The target is an acyl carrier protein from Paraburkholderia, or possibly one domain of it: MIETAVQKAIALQFGLGDASVNLDAPLSEYDADSLDLVELVMTIEDELDIEIPDDEFGDITLGTKLAGLTGRKLVEIATKFKG

The starting binder is a 118-residue nanobody (VHH): QVKLEESGGGLVQAGGSLRLSCAASGRTSIISVMGWFRQTPGKERELVAAIRLSTGKTHYADSVKGRFTISRDNAKSTVYLQMNSLKPEDTAVYYCAARTPRRLESYWGPGTQVTVSS

The two are predicted to dock like this:
Amino acid sequence: MIETAVQKAIALQFGLGDASVNLDAPLSEYDADSLDLVELVMTIEDELDIEIPDDEFGDITLGTKLAGLTGRKLVEIATKFKG
Amino acid sequence: QVKLEESGGGLVQAGGSLRLSCAASGRTSIISVMGWFRQTPGKERELVAAIRLSTGKTHYADSVKGRFTISRDNAKSTVYLQMNSLKPEDTAVYYCAARTPRRLESYWGPGTQVTVSS
């Protein structure tokens, strides 16, 4: 399930328990930086065996997409590319 | 604990190349991803390139795509940043960074200056 895979990836990235991941919480609440986001996206791609084009996030190395970004948004994007 | 140390910085003319190295020591087997950040005075550090050590998968900032290449040597616990076609706007302190599997710990090197003259 895409939601479960994204929840698991967030939990692993930020050291959270699986049951505590709120997909509607902004990732900034976990003190995420651009490297965290890049790694999180790579983890989701690997877990779901997908490739997410760079332009879905803009230049994530600048951190401009990190503000307000949620696990729910990641589920939405991953669903788009899971064929 | 993990310690990172950068090397290879210096002064180079525009159009030139440099290769940065970041050697990790300590409990290096627990590192999941390494990357390079850069910072100019008065600005926030920006991620330049990252590599997942287990797979070799990479990511680059738009401003360096096609010019910079990140690579790894897992046997030496070292990552490299090959910087080609350097521009004056690449002038910055370059920092190596590493994350562990729990993503609770971040490690940083002391930084190495890269200066690109026109």

The site centers on a helical stretch of the target, where hydrophobic L35, V38 and M42 lie among acidic D36, E39, E45 and D46, with D33 in an adjoining loop. The binder meets it with all three CDRs and part of its framework, including F37 against target L35 and L47 against target S34, L35, V38 and T61. Numbering runs sequentially along each chain, with no antibody scheme. All structures and binding outcomes here are computed, and none has been measured. Each variant is built on and compared with the best design so far, which I call the working design.

The first variant is R102→L in CDR3, where the arginine only grazes the target's L12 to G15 stretch. After this substitution, the binder is predicted to bind about as before. The leucine packs against target L12, and binder R103 gains a hydrogen bond to the backbone of target Y30, but these bring no clear benefit. The starting sequence remains the working design.

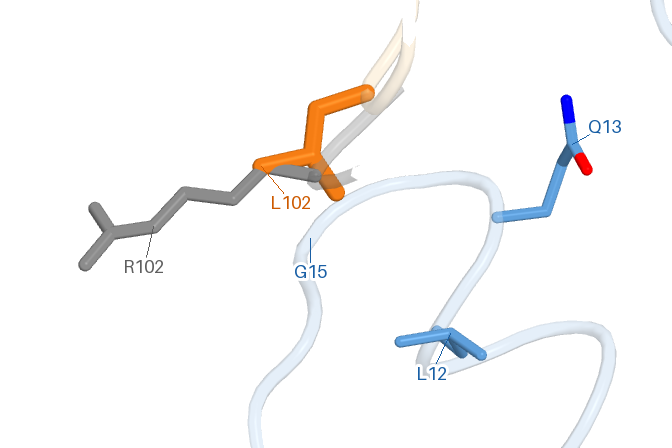
R102→L beside target L12, Q13 and G15, with the old side chain in gray, the new one in orange and target residues in blue. Only one of the repeated predictions is pictured each time, with dashes for its possible hydrogen bonds; only those that persist from model to model count as bonds in the text.

Next comes A50→S + R99→S. A50 in CDR2 lightly brushes target L35 and V38, while R99 in CDR3 forms salt bridges with target D33 and D36 and packs on L35. One would expect this variant to bind about as tightly as the working design. S50 stays at the margin, and S99 packs on target L35 and E39 and hydrogen-bonds to E39. That bond may help offset the lost salt bridges, although neighboring contacts rearrange too. Neither serine is kept.

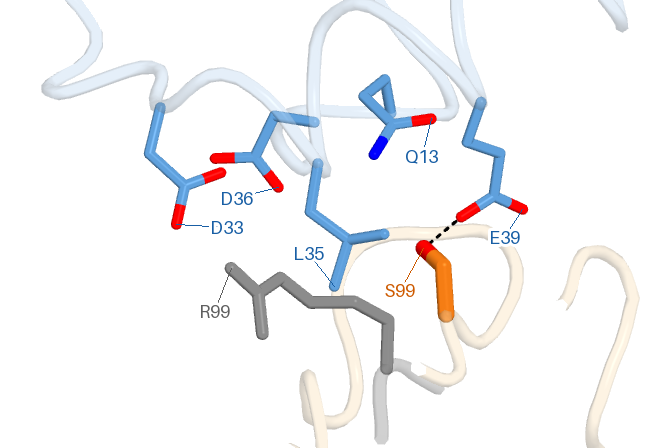
R99→S with target Q13, D33, L35, D36 and E39.

In R52→M + R103→E, the first arginine is a well-connected CDR2 residue: it packs on target M42, hydrogen-bonds to T43 and the E39 backbone, and forms a salt bridge with D46. The second barely reaches target Q13 and F14. The prediction is a neutral change. The pose shifts, M52 packs on target M42 and T43, and E103 makes no lasting contact. A long, flexible methionine may preserve enough packing to compensate for the lost polar bonds, but the pair is not adopted.

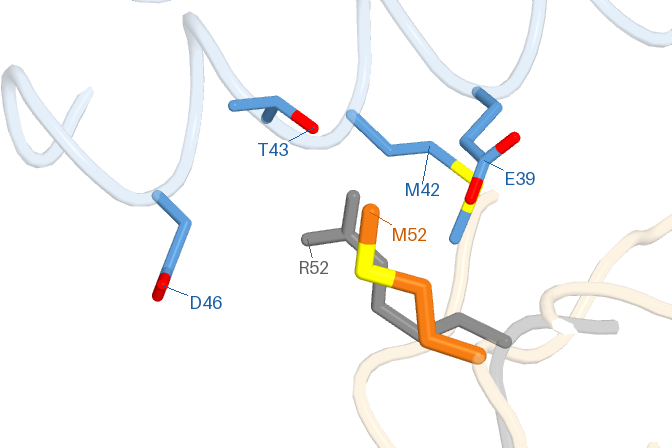
R52→M with target E39, M42, T43 and D46.

R103→G + L104→G removes two CDR3 side chains, the first skimming target Q13 and F14 and the second just F14. Predicted binding stays about the same. G103 still brushes Q13 and G104 has no stable contact, suggesting that these side chains contribute little in this version of the loop. The working design is unchanged.

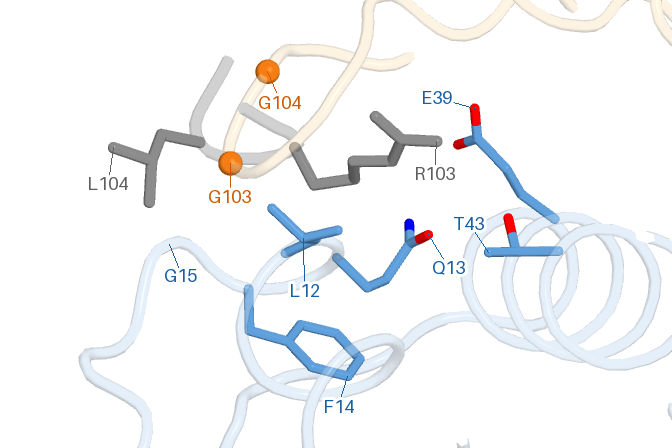
R103→G + L104→G with target L12, Q13, F14, G15, E39 and T43.

R99→H replaces the arginine that pairs with target D33 and D36 and rests on L35. One would expect much the same affinity as the working design. Histidine packs on target L35 and D36 and hydrogen-bonds to D36, so a compact polar group seems able to stand in for the charged one. With no gain, R99 stays.

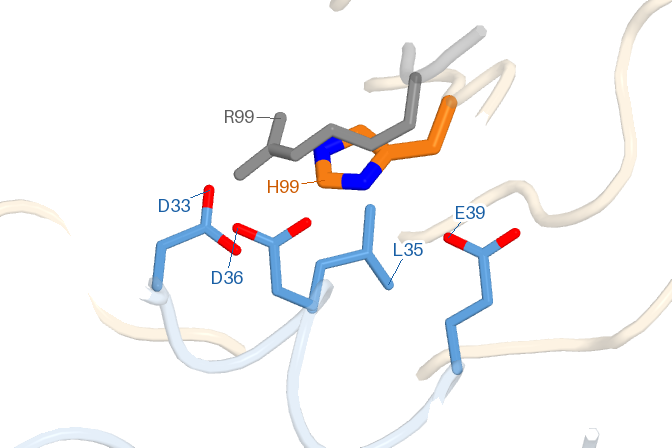
R99→H with target D33, L35, D36 and E39.

V33→H + R103→F changes a CDR1 valine that packs on target L35 and E39, along with the arginine at the edge of Q13 and F14. This is modelled as a worse binder. No reliable pose emerges, so there are no new contacts to interpret. I suspect the histidine, since position 103 has tolerated other changes, but the two are not tested separately and both are dropped.

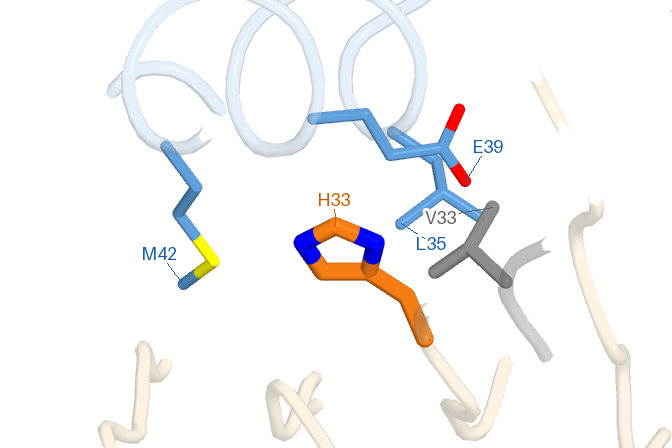
V33→H with target L35, E39 and M42.

R99→Y puts a large aromatic ring in place of the arginine lying against target D33, L35 and D36. The binder is predicted to bind more loosely, and its position on the target becomes uncertain. Losing the charge is unlikely to be the whole reason, given the serine and histidine variants. Tyrosine may simply be too big and rigid for this spot.

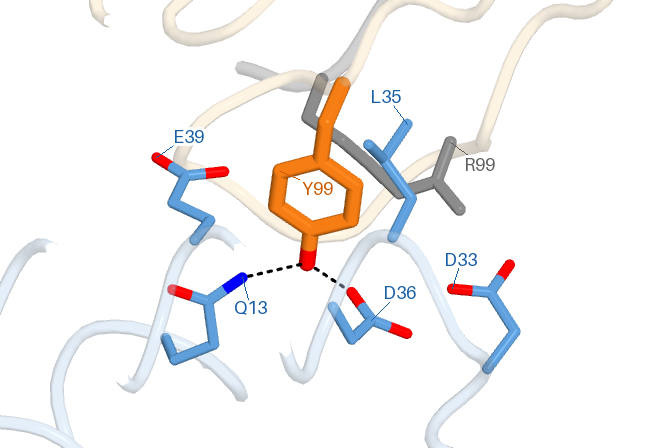
R99→Y with target Q13, D33, L35, D36 and E39.

R52→T shortens the side chain that spans target E39, M42, T43 and D46. One would expect weaker binding than with the working design. There is no trustworthy pose to inspect, but a short, branched threonine probably cannot cover the surface that arginine or methionine reaches. R52 is retained.

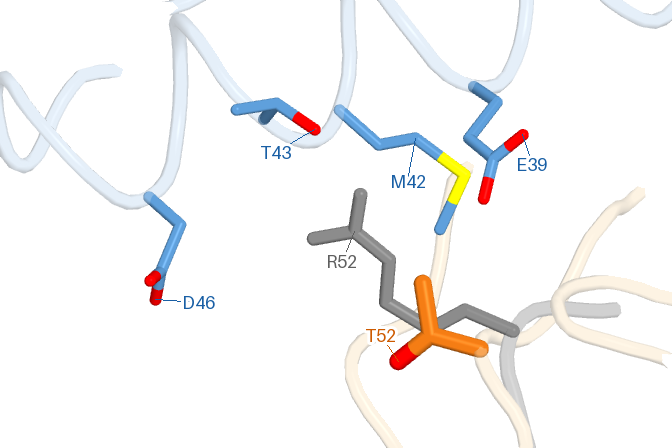
R52→T with target E39, M42, T43 and D46.

K57→R alters a binder CDR2 lysine that packs on target M42 and forms a salt bridge with E45. The computed effect is about neutral. Arginine packs on E45, pairs with D46 instead and hydrogen-bonds to the backbone of target I50. This looks like an even trade between neighboring acids, and the lysine stays.

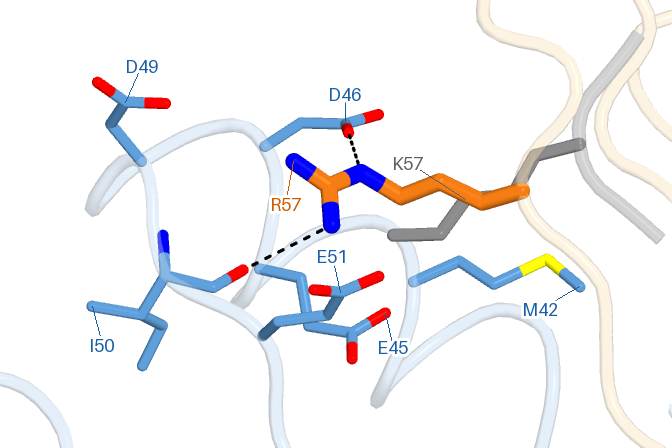
K57→R with target M42, E45, D46, D49, I50 and E51.

V33→I adds one carbon to the binder side chain resting on target L35 and E39. With it, the binder is predicted to bind tighter. Isoleucine keeps the same partners, and binder R103 picks up a hydrogen bond to the target Y30 backbone. That bond also appears in the neutral R102→L variant, so snugger hydrophobic packing is the likelier explanation, though the contacts alone don't establish it. V33→I becomes the working design.

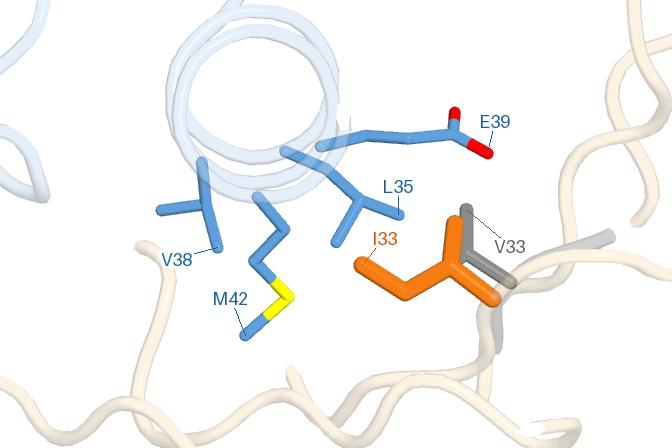
V33→I with target L35, V38, E39 and M42.

I33→K + R52→I swaps out both the isoleucine on target L35 and E39 and the arginine reaching across M42 and T43 to D46. One would expect this variant to bind far more weakly than the working design. It has no dependable pose. Lysine would bring a charge up against hydrophobic L35, and isoleucine lacks arginine's reach, so either could be responsible.

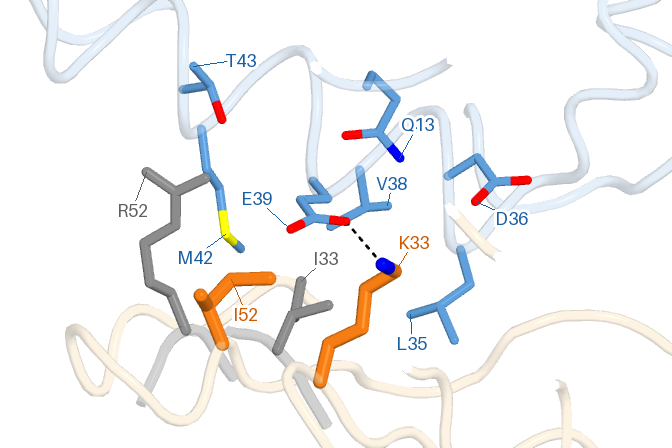
I33→K + R52→I with target Q13, L35, D36, V38, E39, M42 and T43.

R99→Y is now tried on the I33 background, where the arginine still engages target D33, L35 and D36. The prediction is a much worse binder, again without a settled pose. Seeing this on both backgrounds supports the idea that tyrosine fits poorly here, and the working design keeps R99.

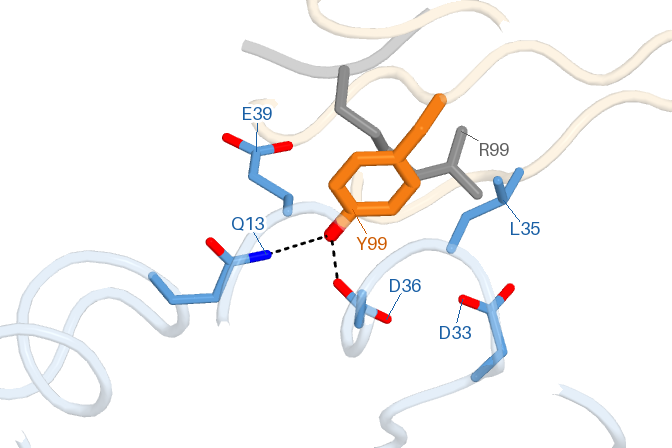
R99→Y on the I33 background, with target Q13, D33, L35, D36 and E39.

R102→G + S106→K changes two CDR3 positions. In the working design, R102 makes a backbone-to-backbone hydrogen bond with target L12, and S106 has no consistent contact. After these substitutions, predicted binding is tighter. K106 forms salt bridges with target D31, D33 and D36 and hydrogen-bonds to the D31 backbone, while G102 bonds backbone to backbone with both L12 and Q13.

The rest of the loop adjusts: binder P101 packs on target Q13 and E39, L104 packs on F14, and R103 lets go of Y30, D31 and D36. Lysine suits the acidic cluster and glycine may let the loop settle closer, but this variant cannot divide the credit. Both join I33 in the working design.

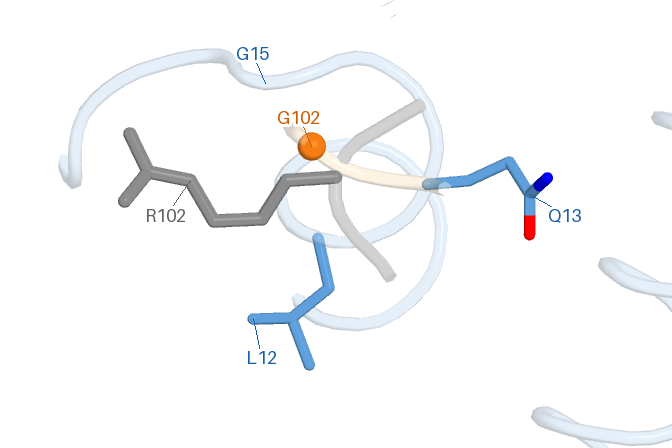
R102→G with target L12, Q13 and G15.

K106→Q takes the charge off the side chain that pairs with target D31, D33 and D36. One would expect a weaker binder than the working design. Glutamine finds no steady partner, and binder P101 loses its packing on target E39. Since glutamine is also fairly long and polar, this single substitution points to the positive charge as the useful feature. K106 stays.

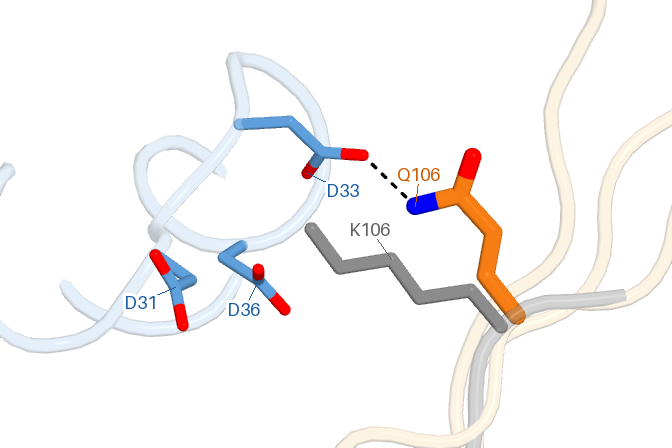
K106→Q with target D31, D33 and D36.

G102→M + K106→N replaces the glycine bonded to the backbone of target L12 and Q13, together with the lysine at the aspartate cluster. This is computed to be a worse binder. M102 merely grazes L12 and N106 makes no lasting contact. Losing the lysine could account for the drop by itself, so the cost of the methionine is unclear. Neither is carried forward.

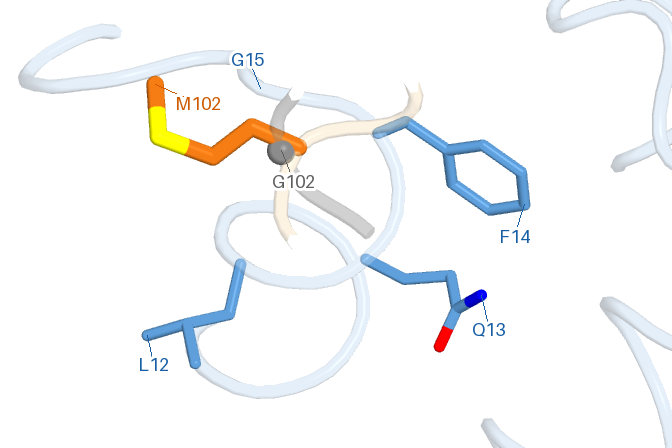
G102→M with target L12, Q13, F14 and G15.

R52→V puts a small hydrophobe where arginine packs on target M42 and T43 and bonds to E39, T43 and D46. The binder is then predicted to hold on more loosely. Valine scarcely reaches M42 and makes none of the polar bonds. Taken with the threonine and methionine variants, this suggests that length matters at position 52.

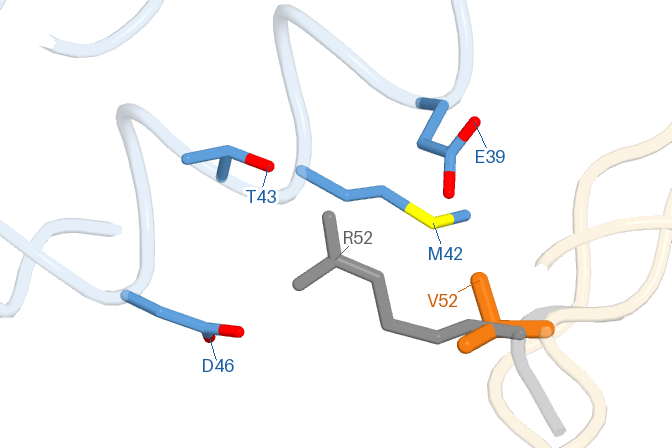
R52→V with target E39, M42, T43 and D46.

I33→Y enlarges the binder residue packed on target L35 and E39. One would expect much weaker binding than with the working design. Tyrosine keeps E39 but loses L35. Binder S32 and P101 also lose their contacts with target E39, and G102 its bond to L12, which a new salt bridge from R52 to E39 evidently fails to offset. The ring probably overfills the space and disturbs the neighboring loop.

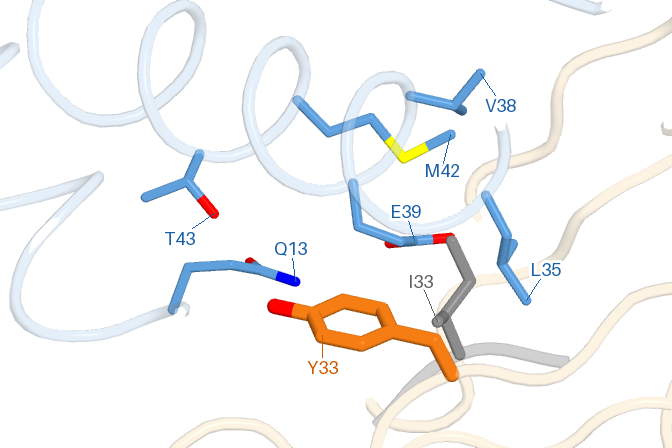
I33→Y with target Q13, L35, V38, E39, M42 and T43.

S32→D + I33→E puts two acids into CDR1, where the serine hydrogen-bonds to target E39 and the isoleucine packs on L35 and E39. The modelled result is a far worse binder. D32 makes no stable contact, E33 still packs but sits close to the like-charged E39, and binder P101 comes away from target Q13 and E39. Charge repulsion is a plausible cause, though neither substitution is isolated. The working design stands.

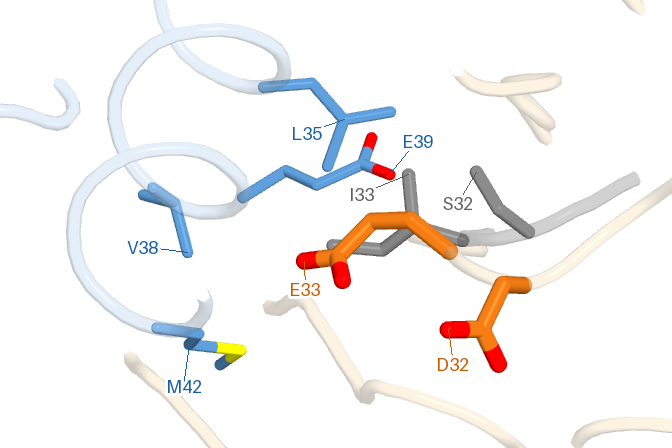
S32→D + I33→E with target L35, V38, E39 and M42.

R52→H + P101→L changes the arginine spanning target E39, M42, T43 and D46, and the CDR3 proline packed on Q13 and E39. Predicted binding is looser. H52 retains only the packing on M42, while L101 keeps the proline's partners and adds target L12. The lost reach at 52 is the more obvious suspect, but removing a proline could also loosen the loop. Both are left out.

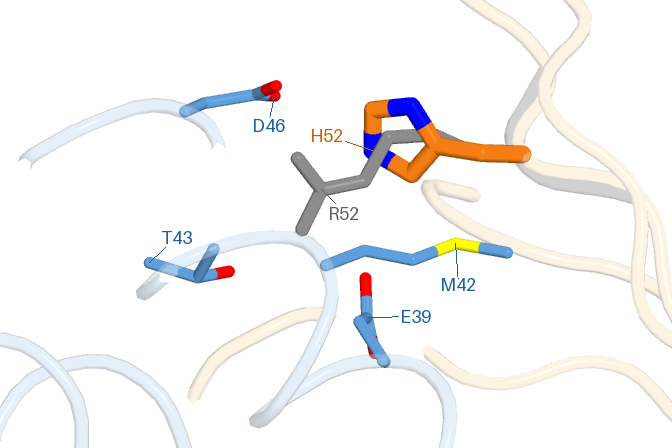
R52→H with target E39, M42, T43 and D46.

The best design overall carries V33→I + R102→G + S106→K. It has a confidently modelled interface and is predicted to bind far better than the starting nanobody: QVKLEESGGGLVQAGGSLRLSCAASGRTSIISIMGWFRQTPGKERELVAAIRLSTGKTHYADSVKGRFTISRDNAKSTVYLQMNSLKPEDTAVYYCAARTPGRLEKYWGPGTQVTVSS

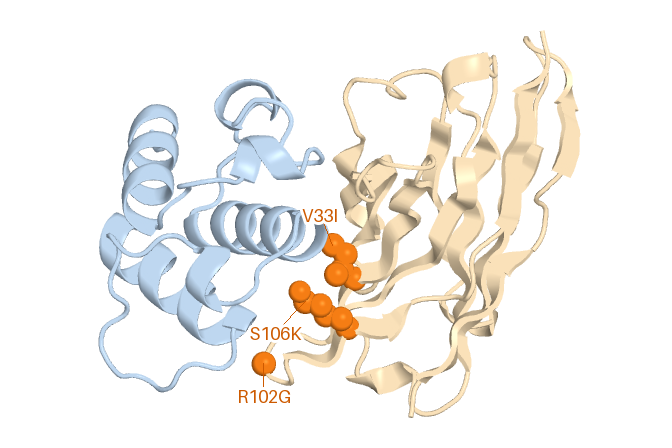
The whole final complex, with the target in pale blue, the binder in pale orange and the side chains that differ from the start as orange spheres.

For this target, the predictions favor close hydrophobic packing around its L35, with basic side chains reaching the surrounding acids. Binder position 33 does best with isoleucine, ahead of valine, beside S32's hydrogen bond to target E39. Position 52 favors a long side chain across target M42 and T43: arginine also reaches D46, and methionine is tolerated in one paired variant. Position 106 favors a positive charge, supplied here by lysine, facing target D31, D33 and D36.

Other positions allow more choice. Binder 57 takes lysine or arginine near target E45 and D46, and 99 takes arginine, histidine or, alongside A50→S, serine. Glycine at 102 accompanies backbone bonding to target L12 and Q13, though its own contribution is unresolved. Binder F37, L47, H59 and K65 contact target L35, T61, V38 and D54 respectively, but are never varied.

The predictions argue against tyrosine at binder 33 or 99, short branched residues at 52, and neutral amides in place of K106. Histidine or charged residues at 33 and an acid at 32 also look unfavorable, although that evidence comes only from paired substitutions.